# Shaping a Minibinder for a Head Decoration Protein

The surface our binder covers is a patch of strands and loops on a head decoration protein from Actinomycetes. Small residues and exposed backbone lie among hydrophobic side chains, with charged groups around them. The binder, 68 residues long, sets two helices and their connecting loop against this patch.

Target: MTDISVVSTGYQVENRSWLISAHGTDPGTNPSVVLDLSKFTAGTHFPNGFIPSGIALGKVTATGLYGPYDNTATDGRETAAGHLFSTLGVRTGQTKVGGALVVHGFIRESKLPFTIDTAGKTDLKSSIIYS

Starting binder: EIKEKIKQIQQQINLLEQQFQEQQEQLFEENGPNLTPAVLAEFEEMVEGFMQEVMELDEQMMELEMKQ

The predicted pose of the binder on its target:
């Protein structure tokens, strides 16, 4: 049996410098999400085994699961839904991982782990201010 | 001192994030293919509590950093 504690010791130290405001005005305004890991590319999104906080996410319309924001997608991920709140570890063979989504706040764009284009920022401009 | 308090808060955040990861892994591995409304509601409560605790710590750390 693989020692689960060994996997736990590989966690990434969090860096949330992309999030200027640490809290919103309404409790519970940031939804829980479940990520569809088949929509992520290991060598791009989690080359060290972790999906970094701040990655922009989009909702897959057919399943209600989330993947990386991709303006060229046609499955719903072409519309930015928010940014991942905390870094998530990904185990080999894992298909889903749960996370928290930031849908309101102030974000320092230069600190994001992956850039978000103008179209994605426009999708969120009613609730997120980018600087 | 302020620097020591900031380090303690950072360590507490790291622990909370590790615990969140472990708790959700147990929940989803035990129920992975069967994400029923009850499982998703339990996860939603977990996320709500997790975010509240981490955001309070983030705020405390930011206040201390302003004093340096």
């Amino acid at each position: 049996m693989t020692d689960i504690s060994v996997v736990s010791t590989g966690y990434q130290v969090e860096n949330r410098s992309w999030l200027i405001s640490a809290h919103g005005t309404d409790p519970g305004t940031n939804p829980s999400v479940v990520l569809d890991l088949s929509k992520f590319t290991a060598g791009t999104h989690f080359p060290n085994g972790f999906i970094p906080s701040g990655i922009a996410l989009g909702k897959v319309t057919a399943t209600g699961l989330y993947g990386p924001y991709d303006n060229t997608a046609t499955d719903g991920r072409e519309t930015a839904a928010g940014h991942l709140f905390s870094t998530l570890g990904v185990r080999t063979g894992q298909t889903k991982v749960g996370g928290a989504l930031v849908v309101h706040g102030f974000i320092r764009e230069s600190k994001l782990p992956f850039t978000i284009d103008t179209a994605g920022k426009t999708d969120l401009k009613s609730s997120i201010i980018y600087s | 001192e302020i620097k020591e308090k900031i380090k303690q808060i950072q360590q507490q955040i790291n622990l909370l994030e590790q615990q969140f990861q472990e708790q959700q892994e147990q929940l989803f591995e035990e129920n992975g293919p069967n994400l029923t409304p009850a499982v998703l509601a339990e996860f939603e409560e977990m996320v709500e509590g997790f975010m509240q605790e981490v955001m309070e710590l983030d705020e405390q750390m930011m206040e201390l950093e302003m004093k340096q």

All structures and outcomes here are computed, and none has been checked by experiment. Each candidate is made from, and compared with, the working design, meaning the best so far. Mutated residues belong to the binder, and the partners they touch belong to the target.

## Candidate 1

The mutations are Gln18 to Ala, Phe20 to Trp, Phe43 to Arg and Glu44 to Gln. Gln18 has no lasting partner, Phe20 meets Gly99, Phe43 covers Ser32, Gly98 and Gly99, and Glu44 grazes Ser32.

The set is predicted to diminish binding sharply. Trp20 additionally reaches Ala100 and Gln44 gains backbone hydrogen bonds, but Arg43 only hydrogen-bonds to Ser32, and the binder's Gln24 loses Gly98. Uncovering the glycines may be the cost.

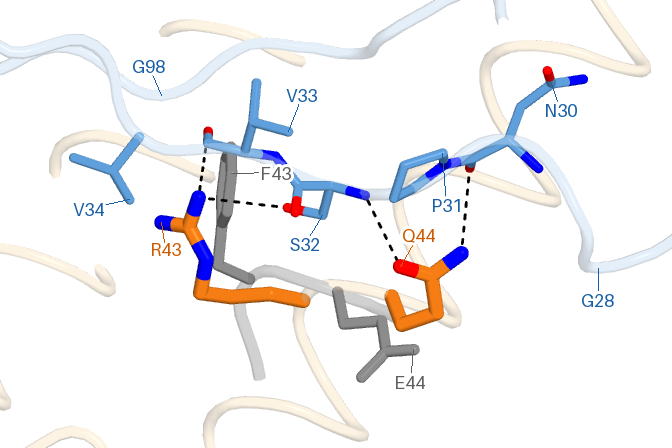
Phe43 to Arg and Glu44 to Gln near target Asn30, Ser32 and Gly98, with old side chains gray, new ones orange and target residues blue. Here and below, any dashes link polar atoms that lie close in one sampled model; the discussion ignores those that don't recur across predictions.

## Candidate 2

Glu48 to Met replaces a second-helix residue that just brushes Gly28.

This is predicted to boost binding, and it becomes the working design. Met48 rests against Pro31, as does the binder's Val47 now. A flexible, nonpolar side chain probably suits the proline ring better than a carboxylate does.

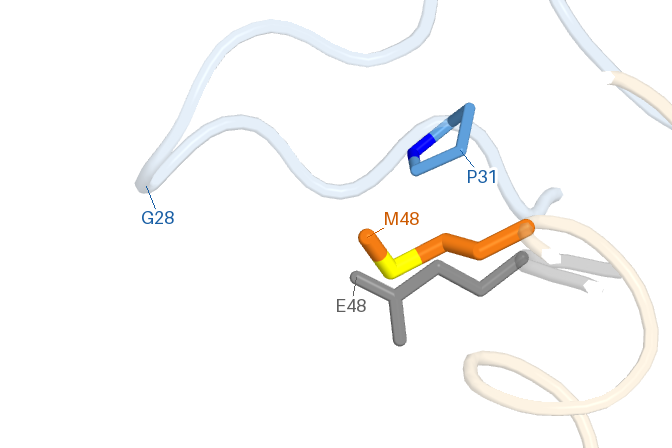
Glu48 to Met beside target Gly28 and Pro31.

## Candidate 3

Phe43 to Leu alters the second-helix residue lying over Ser32, Gly98 and Gly99.

Predicted binding diminishes greatly. Leucine keeps Ser32 and Gly98 but misses Gly99, and the binder's Glu44 leaves Asn30. Glycines expose flat backbone, which a broad aromatic ring probably covers better than a branched side chain.

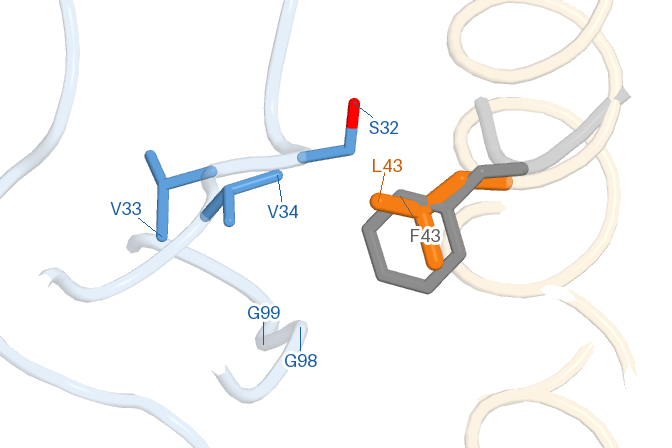
Phe43 to Leu near target Ser32, Gly98 and Gly99.

## Candidate 4

In the connecting loop, Leu35 to Met changes a residue leaning on Lys96.

Binding is predicted to stay about the same, so Leu35 remains. Methionine keeps Lys96 and adds Val34, suggesting that either nonpolar side chain serves here.

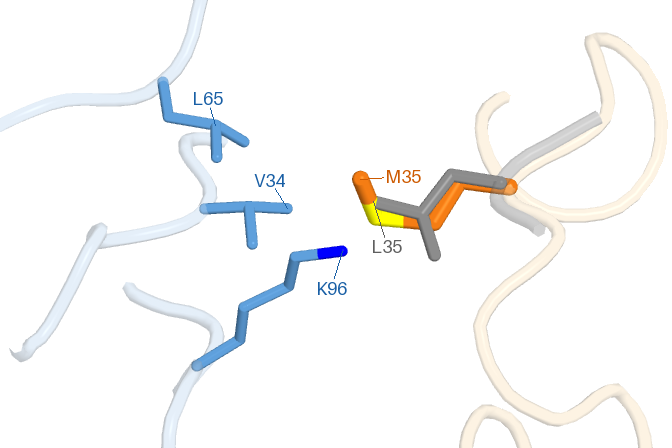
Leu35 to Met near target Val34, Leu65 and Lys96.

## Candidate 5

Next come Gln10 to Val, Glu17 to Tyr, Glu25 to Gln and Leu35 to Ile. Gln10 touches Val13 and hydrogen-bonds to the Glu14 backbone. Glu17 forms a salt bridge with Arg16, despite the like-charged Glu14 nearby. Glu25 pairs with Arg91, and Leu35 meets Lys96.

These mutations are predicted to diminish binding severely. The binder cannot be placed reliably, so new contacts are unknown. Removing the charges that pair with the arginines may contribute.

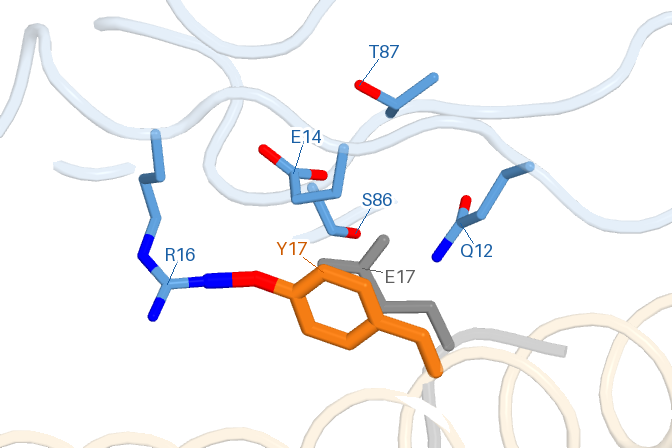
Glu17 to Tyr near target Glu14, Arg16 and Ser86.

## Candidate 6

This candidate combines Glu25 to Arg, Phe28 to Gln, Phe43 to Leu and Met51 to Ala. Glu25 pairs with Arg91, Phe28 grazes Gly98, Phe43 covers Ser32 and the glycines, and Met51 nestles among Gly24, Pro31, Phe85 and Ala100.

Predicted binding is greatly diminished, and no dependable arrangement emerges. Leu43 is already costly alone. Alanine may also leave a cavity, while Arg25 could repel the target's Arg91.

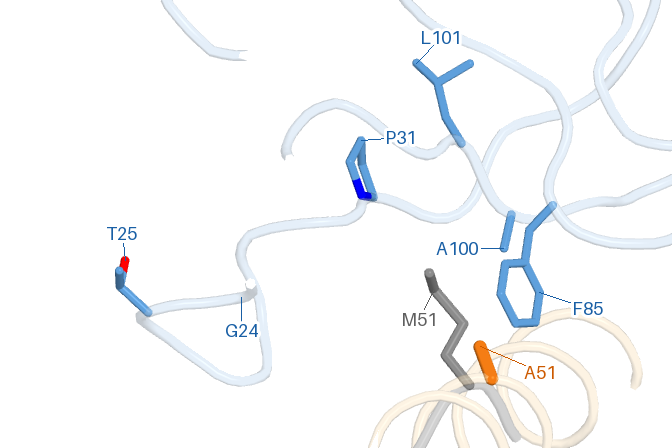
Met51 to Ala among target Gly24, Pro31, Phe85 and Ala100.

## Candidate 7

Here we have Gln24 to Thr, Phe43 to Ser, Glu44 to Asn and Phe50 to Asn. Gln24 hydrogen-bonds to the Gly98 backbone, Phe43 lies over Ser32 and the glycines, Glu44 touches Asn30, and Phe50 meets Phe85 and Ser86.

The combination is predicted to diminish binding steeply, and the binder's position is uncertain. Exchanging aromatic rings for small polar groups plausibly removes much of the buried surface.

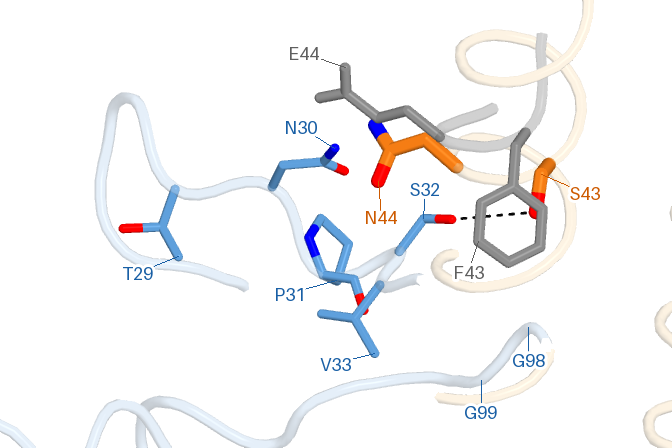
Glu44 to Asn and Phe43 to Ser near target Asn30, Ser32 and Gly98.

## Candidate 8

The mutations are Pro33 to Asn, Glu44 to Arg, Val47 to Thr and Gln52 to Arg. Pro33 and Gln52 have no regular partners, Glu44 touches Asn30, and Val47 sits against Pro31, Ser32 and Ala100.

Together they are predicted to boost binding, and all join Met48 in the working design. Arg44 keeps Asn30 and hydrogen-bonds to the Thr29 backbone. Thr47, shaped much like valine, keeps the same partners, while Arg52 skims Thr25 and Asn33 stays free. The new hydrogen bond may help, but no mutation can be credited alone.

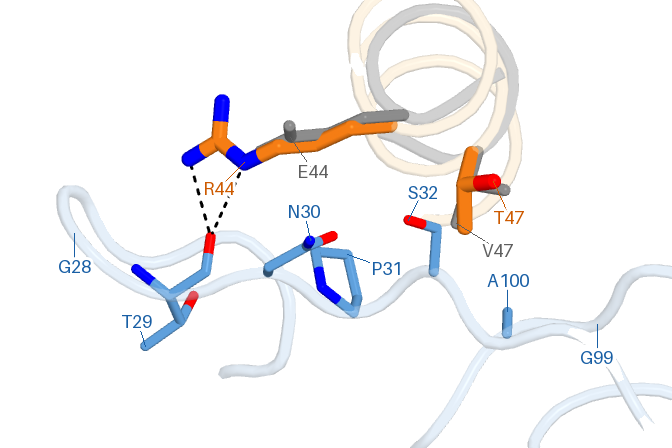
Val47 to Thr and Glu44 to Arg near target Thr29, Asn30, Pro31 and Ala100.

## Candidate 9

Consider Glu17 to Ala, Gln18 to Arg, Gln21 to Tyr and Thr47 to Ile. Glu17 pairs with Arg16 and touches Glu14 and Ser86, and Gln18 now hydrogen-bonds to Tyr11. Gln21 lies on Leu88 and bonds to the Gly89 backbone, while Thr47 meets Pro31, Ser32 and Ala100.

Binding is predicted to diminish drastically, with no trustworthy placement. Disrupting the first helix's polar contacts is a possible cause.

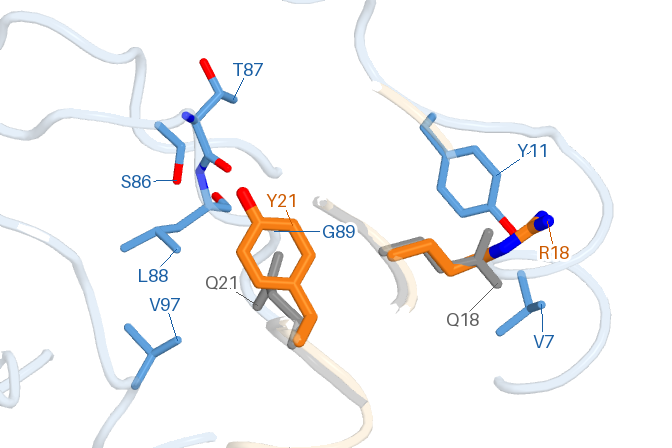
Gln21 to Tyr and Gln18 to Arg, overlaid on the earlier design's pose, near target Tyr11, Leu88 and Gly89.

## Candidate 10

This set is Glu17 to Arg, Phe20 to Leu, Phe43 to Val and Arg44 to Pro. Glu17 pairs with Arg16, Phe20 meets Gly99, Phe43 now covers Ser32 and Gly98, and Arg44 engages Thr29 and Asn30.

The prediction is greatly diminished binding, and the binder sits differently. Arg17 pairs with Glu14 and bonds to the Gln12 and Thr87 backbones, but Leu20 and Val43 only skim the target. Losing the rings probably outweighs the polar gains, and Pro44, now against Ser32, may distort its helix.

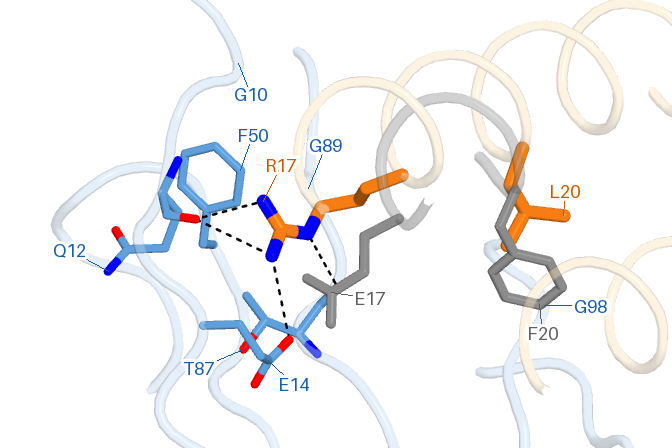
Glu17 to Arg and Phe20 to Leu near target Glu14, Thr87 and Gly98.

## Candidate 11

We turn to Gln21 to His, Leu35 to Tyr, Phe43 to Gln and Met51 to Ile. Gln21 engages Leu88 and Gly89, Leu35 meets Val34 and Lys96, Phe43 covers Ser32 and Gly98, and Met51 sits among Gly24, Pro31, Phe85 and Ala100.

They are predicted to diminish binding heavily, and the binder moves. Tyr35 bonds to the Lys96 backbone, but His21 loses its hydrogen bond, Gln43 keeps only Gly98 and Ile51 only Ala100. Isoleucine may lack the reach this hollow needs.

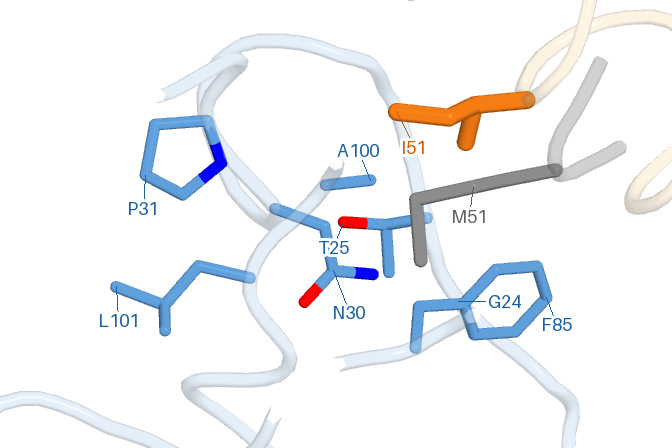
Met51 to Ile near target Pro31, Phe85 and Ala100.

## Candidate 12

The mutations are Gln10 to Tyr, Gln21 to Arg, Phe50 to Tyr and Met62 to Gln. Gln10 now just grazes Glu14, and Met62 brushes Ile20. Gln21 engages Leu88 and Gly89, while Phe50 meets Phe85 and Ser86.

Predicted binding diminishes by a wide margin. Tyr50 keeps Phe85 and hydrogen-bonds to Ser86, and Tyr10 and Gln62 remain peripheral. Arg21 finds no lasting partner, and the binder's Gln18 loses Tyr11, so a loosened first helix is a plausible explanation.

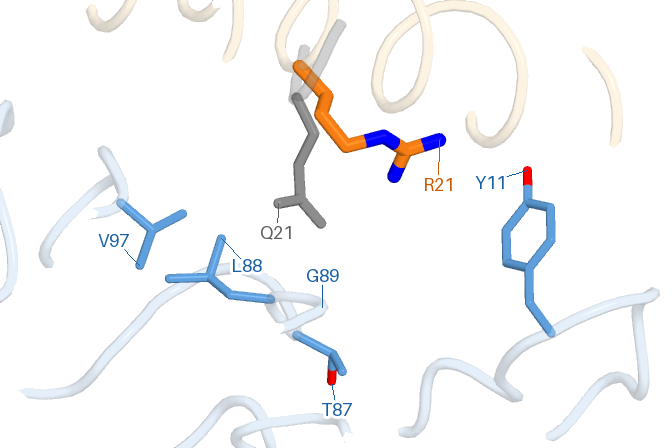
Gln21 to Arg near target Tyr11, Leu88 and Gly89.

## Candidate 13

Glu25 to Asn changes the first-helix residue that forms a salt bridge with Arg91.

Predicted binding is essentially unchanged, and Glu25 stays. Asn25 rests against Arg91 and hydrogen-bonds to it, so a neutral polar partner appears sufficient.

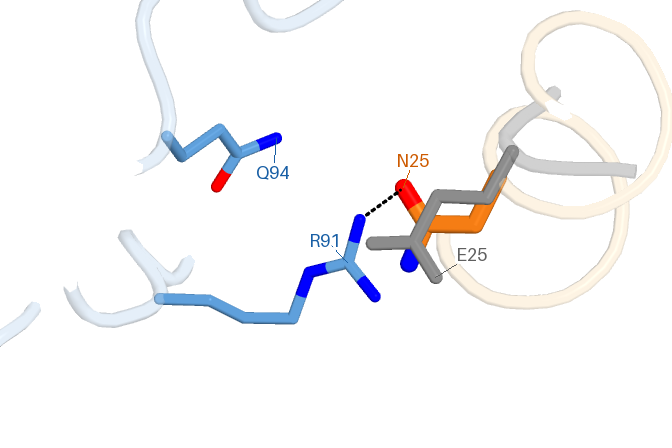
Glu25 to Asn beside target Arg91 and Gln94.

## Candidate 14

Phe20 to Tyr adds a hydroxyl to the first-helix ring that meets Gly99.

This is predicted neither to boost nor to diminish binding appreciably, so Phe20 is kept. Tyr20 hydrogen-bonds to the Gly99 backbone, a gain perhaps offset by stripping water from the hydroxyl.

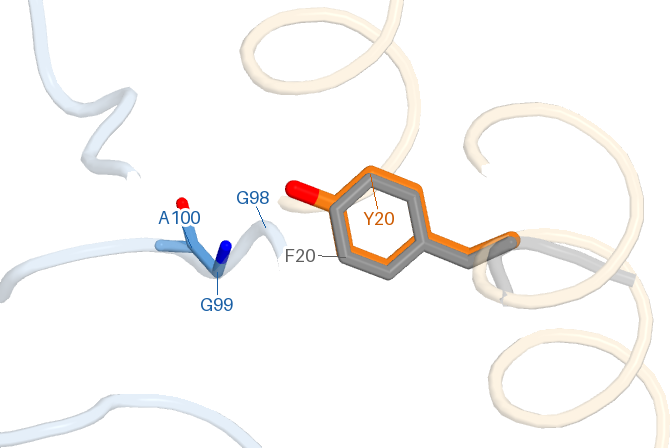
Phe20 to Tyr near target Gly98, Gly99 and Ala100.

## Candidate 15

Gln10 to Glu puts a charge on a first-helix residue that grazes Glu14.

Binding is predicted to hold level, and Gln10 remains. Glu10 has no persistent contact, so its charge probably stays in solvent.

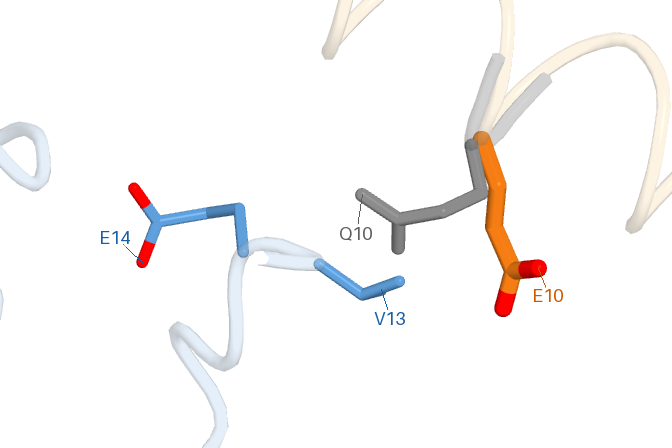
Gln10 to Glu near target Val13 and Glu14.

## Candidate 16

This candidate joins Glu17 to Arg, Phe28 to Met, Arg44 to His and Met51 to Gln. Glu17 pairs with Arg16, Phe28 brushes Val34 and Gly98, Arg44 engages Thr29 and Asn30, and Met51 fills the hollow beside Phe85.

The set is predicted to diminish binding, and the binder settles in a different position. Arg17 again pairs with Glu14, Met28 grazes Lys96, and His44 bonds to Ser32. Gln51 keeps Phe85 and Ala100 and bonds to Pro27's backbone and Asn30, but loses Gly24 and Pro31. The new polar contacts apparently fail to compensate for those given up.

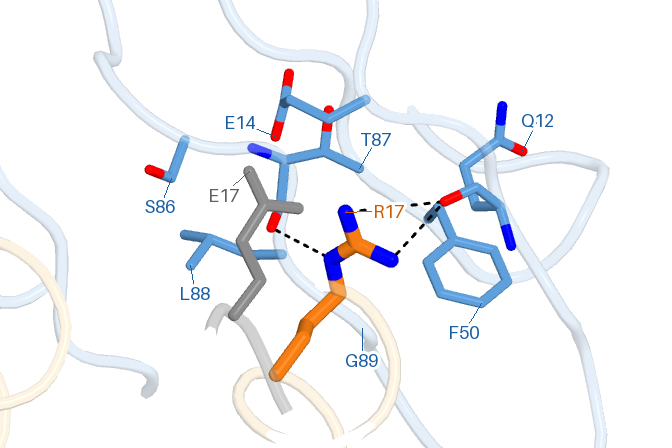
Glu17 to Arg near target Gln12, Glu14 and Thr87.

## Candidate 17

Asn14 to Leu replaces a first-helix residue lightly touching Gln12, Val13 and Glu14.

Predicted binding shows little change, so Asn14 stays. Leu14 lies against Gln12 and Glu14, while the binder's Gln18 loses Tyr11, and these effects may cancel.

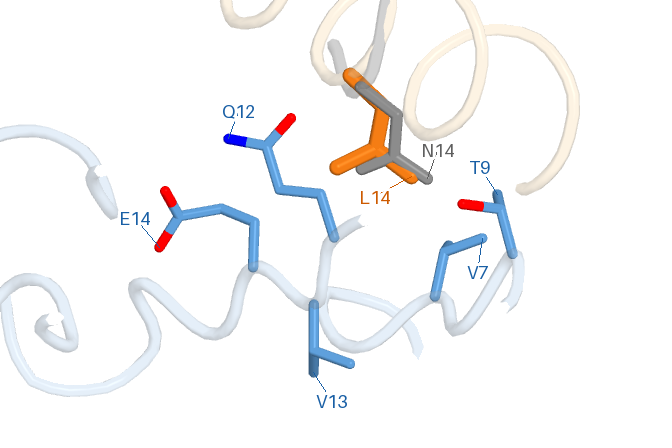
Asn14 to Leu near target Gln12, Val13 and Glu14.

## What the target wants

The best design is candidate 8, carrying Pro33 to Asn, Glu44 to Arg, Val47 to Thr, Glu48 to Met and Gln52 to Arg. These are predicted to boost binding greatly over the start, with a confidently modelled interface.

Final binder: EIKEKIKQIQQQINLLEQQFQEQQEQLFEENGNNLTPAVLAEFREMTMGFMREVMELDEQMMELEMKQ

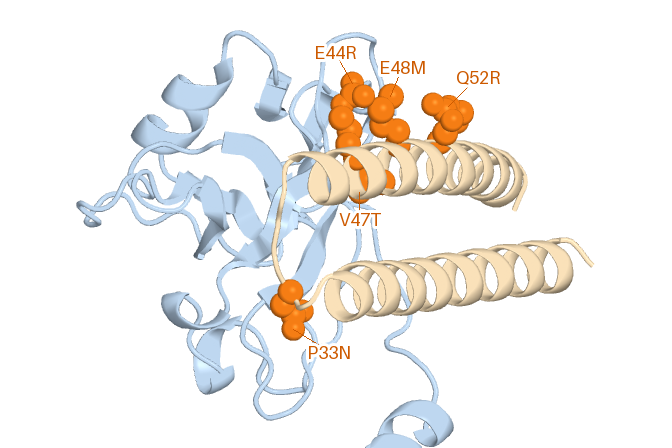
The final complex, with the target pale blue, the binder pale orange and side chains differing from the start as orange spheres.

The predictions favor a largely nonpolar second helix. Single mutations give the firmest support to an aromatic ring at binder position 43, over target Ser32 and Gly98, and to methionine at 48, against target Pro31. The binder's Phe50, Met51, Val54 and Met55 gather around target Phe85, with the compact Thr47 and the backbone-bonding Arg44 nearby.

On the first helix, the predictions favor keeping Glu17 opposite target Arg16, which also pairs with the binder's Asp58, and Gln21 and Gln24 against target backbone. That evidence comes only from combined mutations or modelled contacts. There is more freedom at binder positions 10 and 14, and 20 accepts Phe or Tyr, 25 Glu or Asn, and 35 Leu or Met.

Above all, the predictions argue against replacing Phe43 with a smaller or polar residue and, less firmly, against giving up Met51's close fit for extra hydrogen bonds.